# A helical minibinder on a DUF302 protein

The surface covered by this binder belonged to a DUF302 domain-containing protein from Thermococcaceae. Its floor was made of largely nonpolar strands, with a lysine-bearing helix at one end and a helix presenting a phenylalanine at the other. An 88-residue minibinder lay across it, mainly through its third helix.

Target sequence: MHKYVKQVSLDFEEAERKFKDAIEKVGLKVVGEVMPSKKVKMKLNIDVPPYKILFICHPKYVYELMKMNKDIGALVPCHAFIYSDGEKACCIGVELPTKTLSFAGEEVVEYIKTAEEQLKQAVDMVAS

Starting binder: SDPLLRMARRLLREARGLRVSDPADRRALRRSRRRLEREIEAYDRALREYAAGEADEEDRLIAWAYFYGAYKEFYSLTYEVKKREAAQ

A model of the two together, with the target as the first chain:
């Protein structure tokens, strides 16, 4: 499994707020975001369910990964996502870096296990 | 040119030589390769449009996000297949 996804009985705005809060509470940071669904509406005038991608990182993980592999731009940030799955239903999820970054070698995978646990905790905090 | 695009194109070239004996692995690799090829084209286009002032930063980041996801998927799949083939 390359991702960890949970359904929540929240509207999109509330799911987003809670998920971002949970990400910070577990010791990670949202360092950027994009909203493809908004671009579809703006550029094509087509209404699609809300869909947002979050970019998640933390300076400590960046620092340690740089020492292991100078191609850090291929290793960070991790992606998370939120999308509407109905009137009062959303899916929230994170990619699992131990799976998506397996090509970077065992040292990287072993080190990022903690970050992966934090990502799963953030999802579980909202889905609980 | 963009370093991640160069790395992704190199990965596609090198993967052409990958020995794949499991039919499920061949199907997964083919599907993932097609996705990555599409996202490389979209991201390359977004970079050019951004440089020309025809797209904004969010357009570039969206294309990057889809490309990056496809790149990691394909790369991790080729890595896992290489490991399975080497274990035989």
């Amino acid at each position: 499994m390359h991702k960890y996804v949970k359904q929540v009985s929240l509207d999109f705005e509330e799911a987003e707020r809670k998920f971002k809060d949970a990400i910070e509470k577990v010791g990670l940071k949202v360092v950027g975001e994009v909203m493809p669904s908004k671009k579809v509406k703006m550029k094509l005038n087509i209404d699609v369910p809300p869909y947002k991608i979050l970019f998640i990182c933390h300076p400590k993980y960046v620092y340690e990964l740089m020492k292991m592999n100078k191609d850090i731009g291929a290793l960070v940030p991790c992606h998370a996502f939120i999308y509407s799955d109905g009137e009062k239903a959303c899916c929230i999820g994170v990619e699992l870096p131990t799976k998506t970054l397996s090509f970077a070698g065992e040292e990287v995978v072993e080190y990022i296990k903690t970050a992966e646990e934090q990502l799963k905790q953030a999802v579980d905090m909202v889905a609980s | 040119s963009d370093p991640l695009l160069r790395m992704a194109r190199r990965l596609l070239r090198e993967a052409r030589g990958l020995r794949v004996s499991d039919p499920a692995d061949r199907r997964a690799l083919r599907r993932s390769r097609r996705r990555l090829e599409r996202e490389i084209e979209a991201y390359d286009r977004a970079l050019r449009e951004y440089a020309a002032g025809e797209a904004d930063e969010e357009d570039r980041l969206i294309a990057w996000a889809y490309f990056y996801g496809a790149y990691k998927e394909f790369y991790s799949l080729t890595y896992e297949v290489k490991k399975r083939e080497a274990a035989q």

Every structure and binding outcome here was computed; none came from experiment. Each trial applied one or two swaps to the current lead, the best design up to that point, and swaps were kept only where stated.

## The nonpolar floor and the lysine edge

In the first trial, Y66F was predicted to improve binding over the starting design. The tyrosine, on helix 3, had rested against target P36, while phenylalanine kept that contact and also reached I53. Shedding the hydroxyl probably suited this nonpolar patch. Binder K72 also gained contact with target F103, and the variant became the current lead.

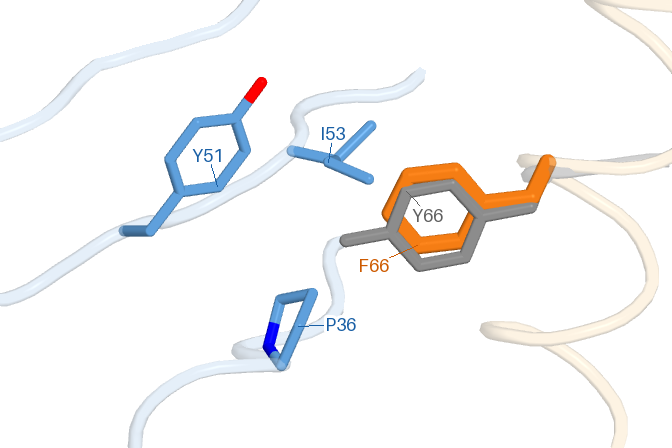
Y66F beside target P36, Y51 and I53, with the old side chain gray, the new one orange and target residues blue. In every panel, a dashed line is a polar contact in that particular model; only those that persist from model to model count as bonds in the text.

D59N sharply reduced predicted binding. Early in helix 3, the aspartate had formed salt bridges with target K39 and K43, and the variant could not be placed reliably. Asparagine is similar in size but neutral, which pointed to the charge as the important feature.

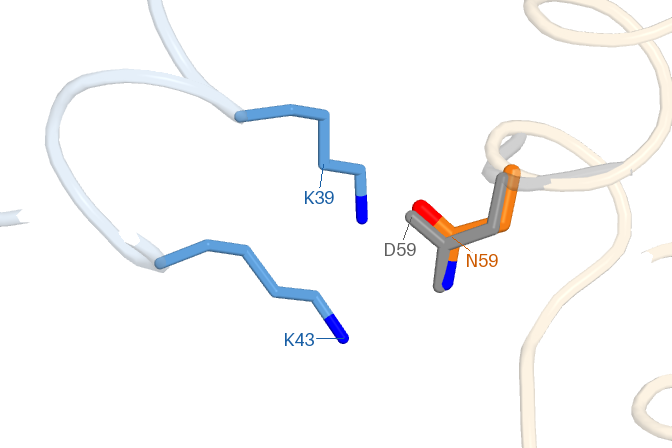
D59N beside target K39 and K43.

## Along helix 3 to the phenylalanine edge

Y75F underperformed the current lead in silico. The tyrosine had leaned on target F103, a contact that phenylalanine should also allow, yet no dependable pose emerged. The contacts did not explain the loss.

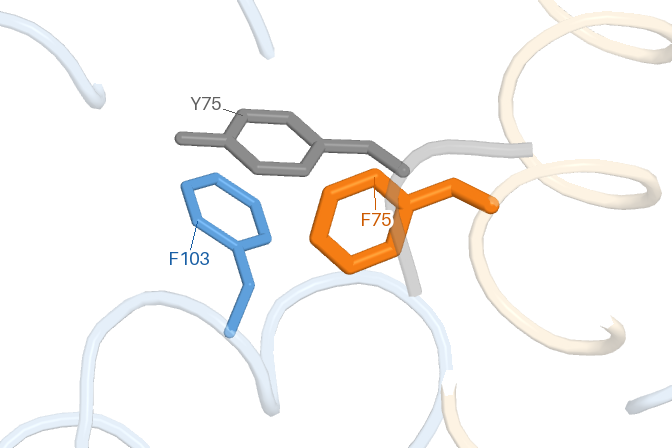
Y75F next to target F103.

E58N/Y68F was predicted to impair binding severely. Binder E58 had touched target V34 and K39 and hydrogen-bonded to the M35 backbone, while binder Y68 had bonded to the backbone of target A74, L75 and V76. A shorter side chain at 58 or the missing hydroxyl at 68 could have broken these bonds, but the pose was uncertain and neither swap was isolated.

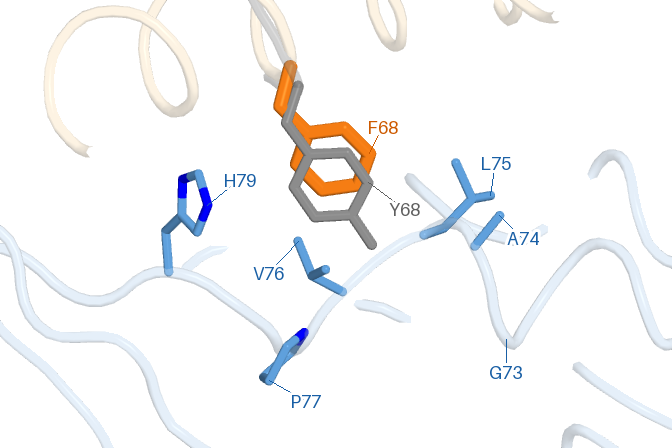
Y68F among target A74, L75, V76, P77 and H79.

With Y75W/Y79Q, predicted binding was greatly reduced. Both tyrosines had contacted target F103, and binder Y79 had also met target S102. Enlarging one ring while replacing the other with an amide may have spoiled that fit, although no trustworthy complex was available to show how.

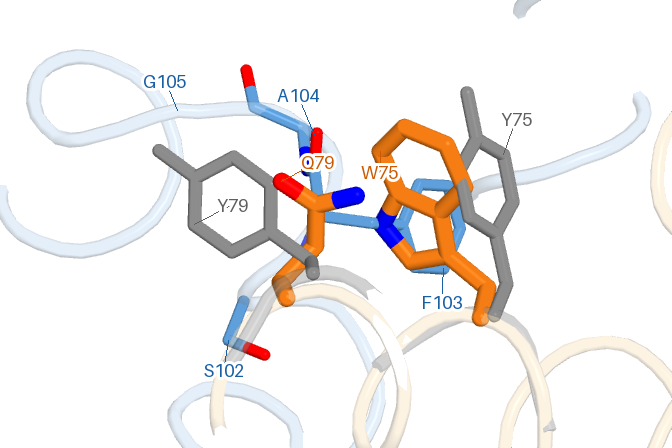
Y75W/Y79Q laid onto the earlier design's pose, near target S102 and F103.

E58Y/K72Q underperformed by a wide margin in silico. It removed both the acid beside target K39 and the lysine that had paired with target E95, and the binder's placement became doubtful. Lost charge complementarity at either site was a plausible cause.

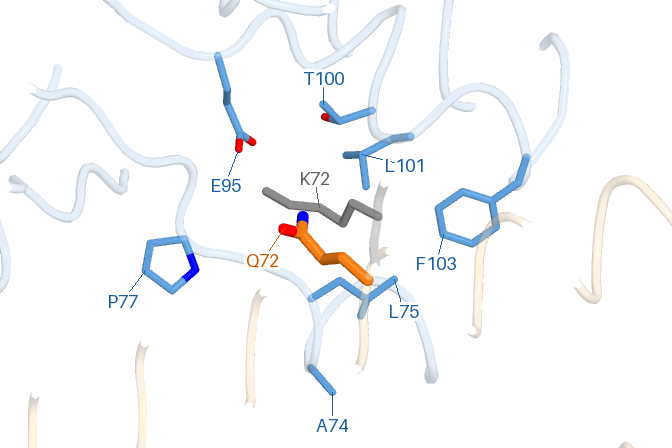
K72Q with target E95, T100 and F103.

S76H was predicted to impair binding. Serine had only grazed the target, whereas histidine lay against target H2 and K99, hydrogen-bonding to H2 and the K99 backbone. Elsewhere, binder D59 stopped packing against target K39, and binder K72 lost target F103. The larger side chain may have bought local contacts at the expense of the overall fit.

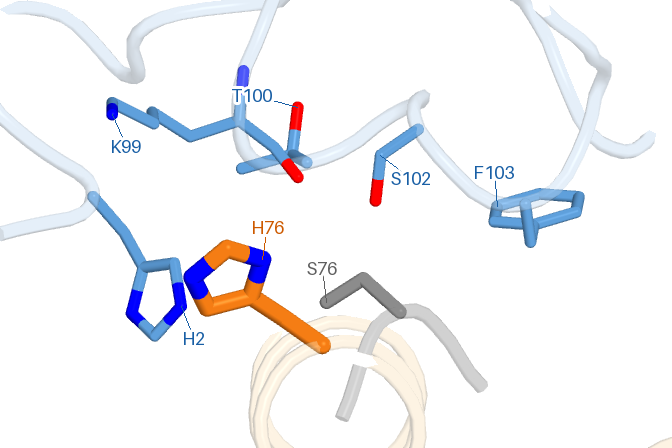
S76H near target H2, K99 and T100.

Predicted binding fell steeply with W64E/Y79D. Binder W64 had covered target F55, P77 and H79, and binder Y79 had sat against target S102 and F103. The variant had no convincing pose. Carboxylates are costly to bury against nonpolar groups, so either swap could have been responsible.

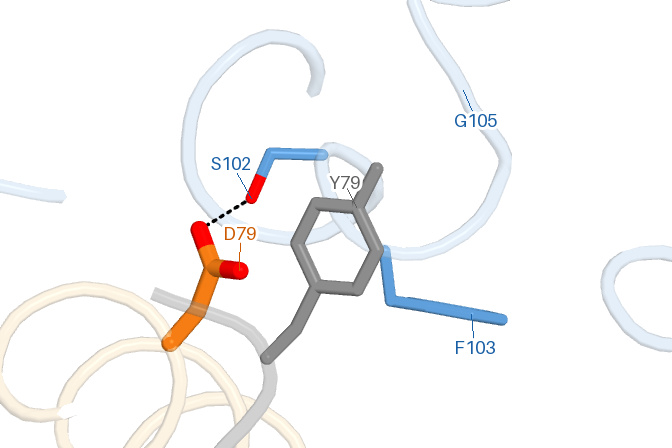
Y79D beside target S102, F103 and G105.

## The helix 1 contact and the ring of target F103

L4P underperformed in silico. On binder helix 1, leucine had touched target A74, but proline made no lasting contact. Losing this small nonpolar contact, or disturbing the start of the helix, could have accounted for the result.

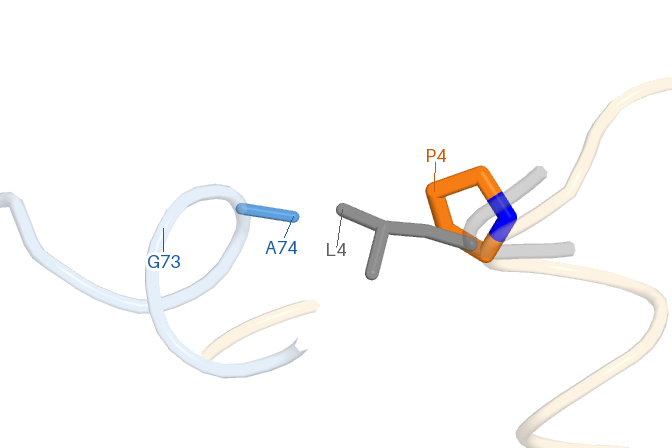
L4P near target G73 and A74.

Back on helix 3, Y79L reduced predicted binding. Tyrosine had lain against target S102 and F103, and with leucine the binding mode was unresolved. Hydrophobic character alone apparently did not replace the tyrosine.

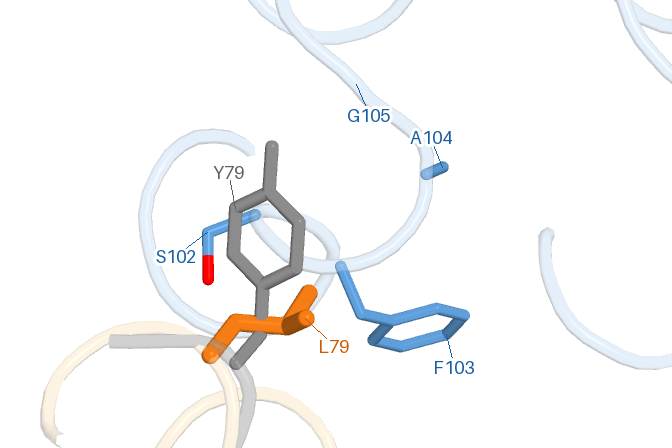
Y79L laid onto the earlier design's pose, near target S102 and F103.

Y79Q alone was also predicted to impair binding. Its pose was likewise uncertain, consistent with target S102 and F103 favoring a broad ring. The loss was milder than with Y75W/Y79Q on the same lead, suggesting that tryptophan had added a penalty of its own.

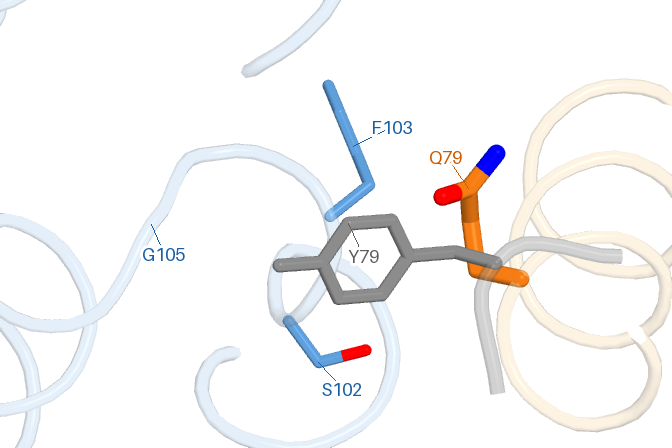
Y79Q beside target S102, F103 and G105.

Y75A outperformed the current lead in silico and was carried forward with Y66F. Alanine touched target F103 just as tyrosine had, so the contacts offered no clear explanation. Given the poorer results with phenylalanine and tryptophan, a small, helix-favoring residue may simply have fitted more easily.

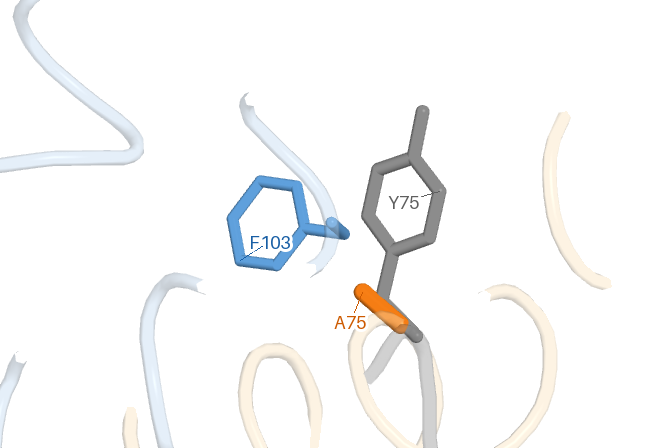
Y75A next to target F103.

## The center of the interface and its flanks

A65I was predicted to impair binding strongly. Alanine had sat against target F55, and isoleucine added I53. Binder L61 gained target F55, and binder S76 gained hydrogen bonds to target T100 and S102, but binder L4, W64 and Y68 lost target A74, H79 and P77, respectively. The branched side chain probably shifted the helix where there was little spare room.

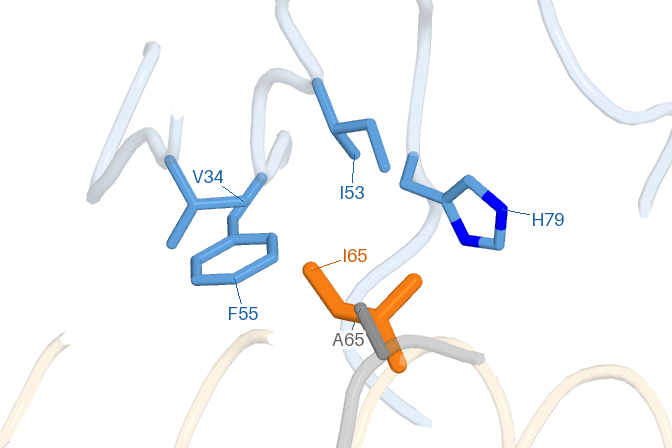
A65I over target V34, I53, F55 and H79.

L4D/E80I lowered predicted binding. Binder L4 had contacted target A74, and binder E80, late in helix 3, had hydrogen-bonded to target S102. Neither replacement engaged the target consistently, and binder W64 and Y68 again lost target H79 and P77. Each swap reversed the polarity of a contacting residue, and their effects could not be separated.

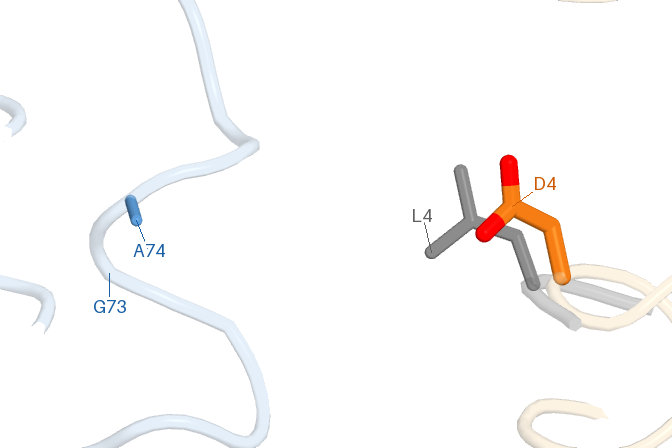
L4D near target G73 and A74.

With M7R/Y68T, predicted binding was improved, and both swaps joined the current lead. On helix 1, arginine kept methionine's contact with target D71 and added a hydrogen bond to its backbone. Threonine gave up tyrosine's backbone bonds, instead touching target L75 and hydrogen-bonding to H79. Binder Y71 and K72 also reached target L75, the lysine bonding to its backbone, while binder L4 lost target A74 and binder W64 lost target P77 and H79. The smaller residue at 68 may have let its neighbors settle around L75, but neither swap could be credited alone.

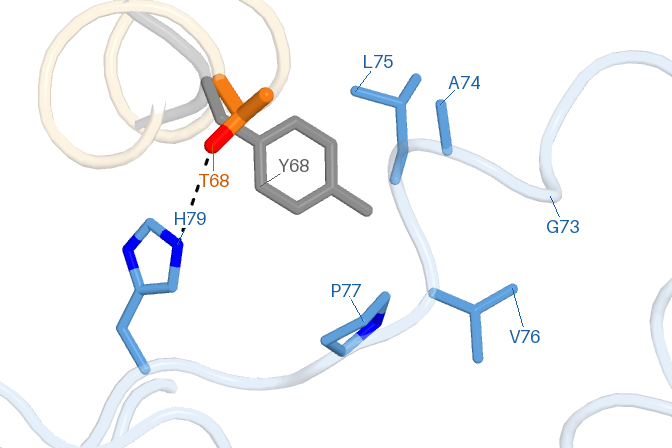
Y68T among target A74, L75, V76, P77 and H79.

I62F underperformed heavily in silico. On helix 3, isoleucine had nestled among target V34, P36 and K39, whereas phenylalanine met only P36. Binder E58 and D59 lost their packing against target V34 and K39, respectively, and binder R7 traded its backbone bond with target D71 for a salt bridge. The rigid ring seemed a poor match for this niche.

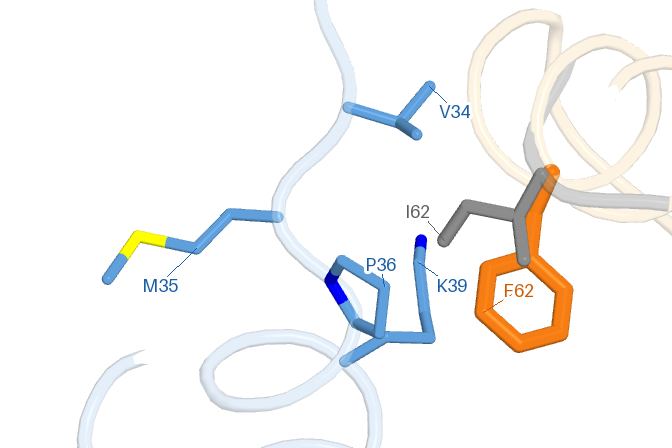
I62F with target V34, M35, P36 and K39.

## The site around target E95

K72V was predicted to impair binding. Lysine had formed a salt bridge with target E95 and hydrogen bonds to the backbone of L75 and P77. Valine lay against target L75, T100 and F103 but could make none of those polar links, which probably explained the loss.

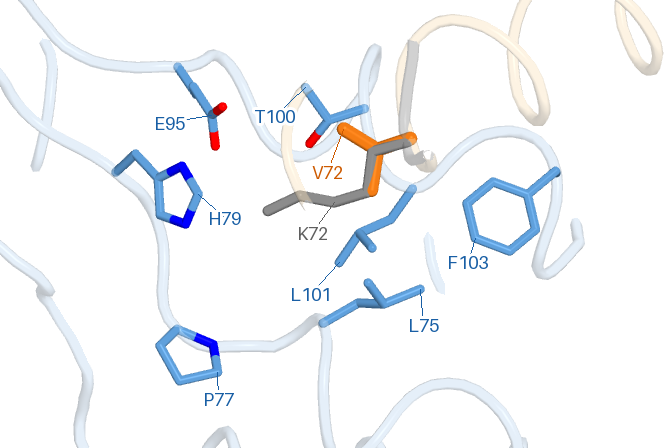
K72V among target L75, P77, E95, T100 and F103.

K72L also underperformed the current lead in silico. Leucine touched the same target residues as valine and lacked the same polar bonds. A longer nonpolar side chain apparently did not compensate for the charged tip of lysine.

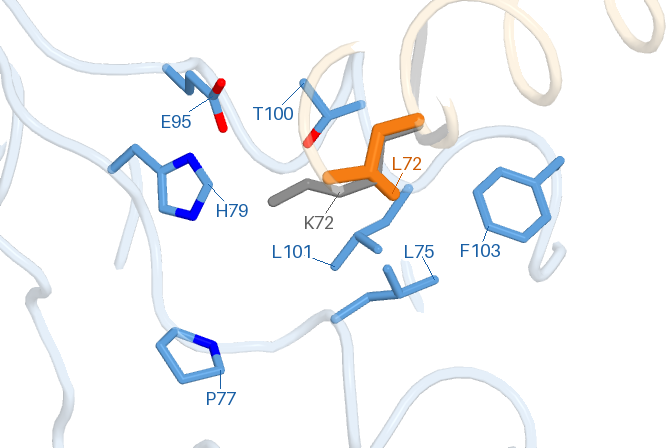
K72L among target L75, P77, E95, T100 and F103.

## The whole interface

The best design overall carried M7R/Y66F/Y68T/Y75A and far outperformed the starting binder in silico.

Final binder: SDPLLRRARRLLREARGLRVSDPADRRALRRSRRRLEREIEAYDRALREYAAGEADEEDRLIAWAFFTGAYKEFASLTYEVKKREAAQ

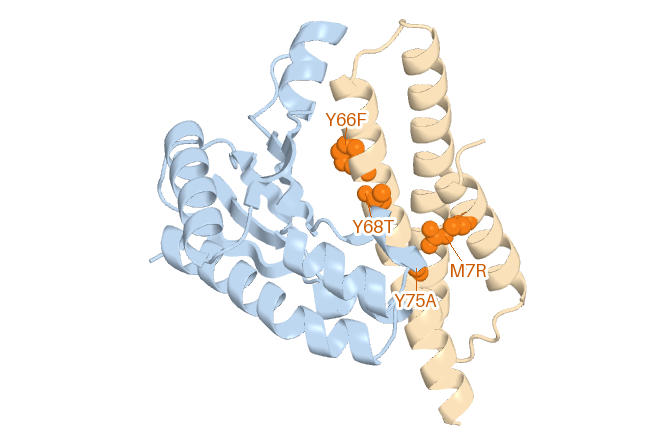
The final complex, with the target pale blue, the binder pale orange and side chains that differ from the start as orange spheres.

The predictions favored a helix that combined matched charges with close nonpolar packing. The binder did best with an acid at 59 facing target K39 and K43, and a lysine at 72 reaching target E95 and nearby backbone. Between them, it benefited from isoleucine at 62, a small alanine at 65 over target F55, and phenylalanine at 66 against target P36 and I53. Beside target F103, the preferred binder residues were alanine at 75 and tyrosine at 79. Leucine was favored at binder position 4, and binder R7 and T68 were favored as a pair, hydrogen-bonding to target D71 and H79.

The predictions argued against neutralizing binder positions 59 or 72, removing the ring at 79, or adding bulk at 62, 65 or 76, even where a larger side chain made new contacts.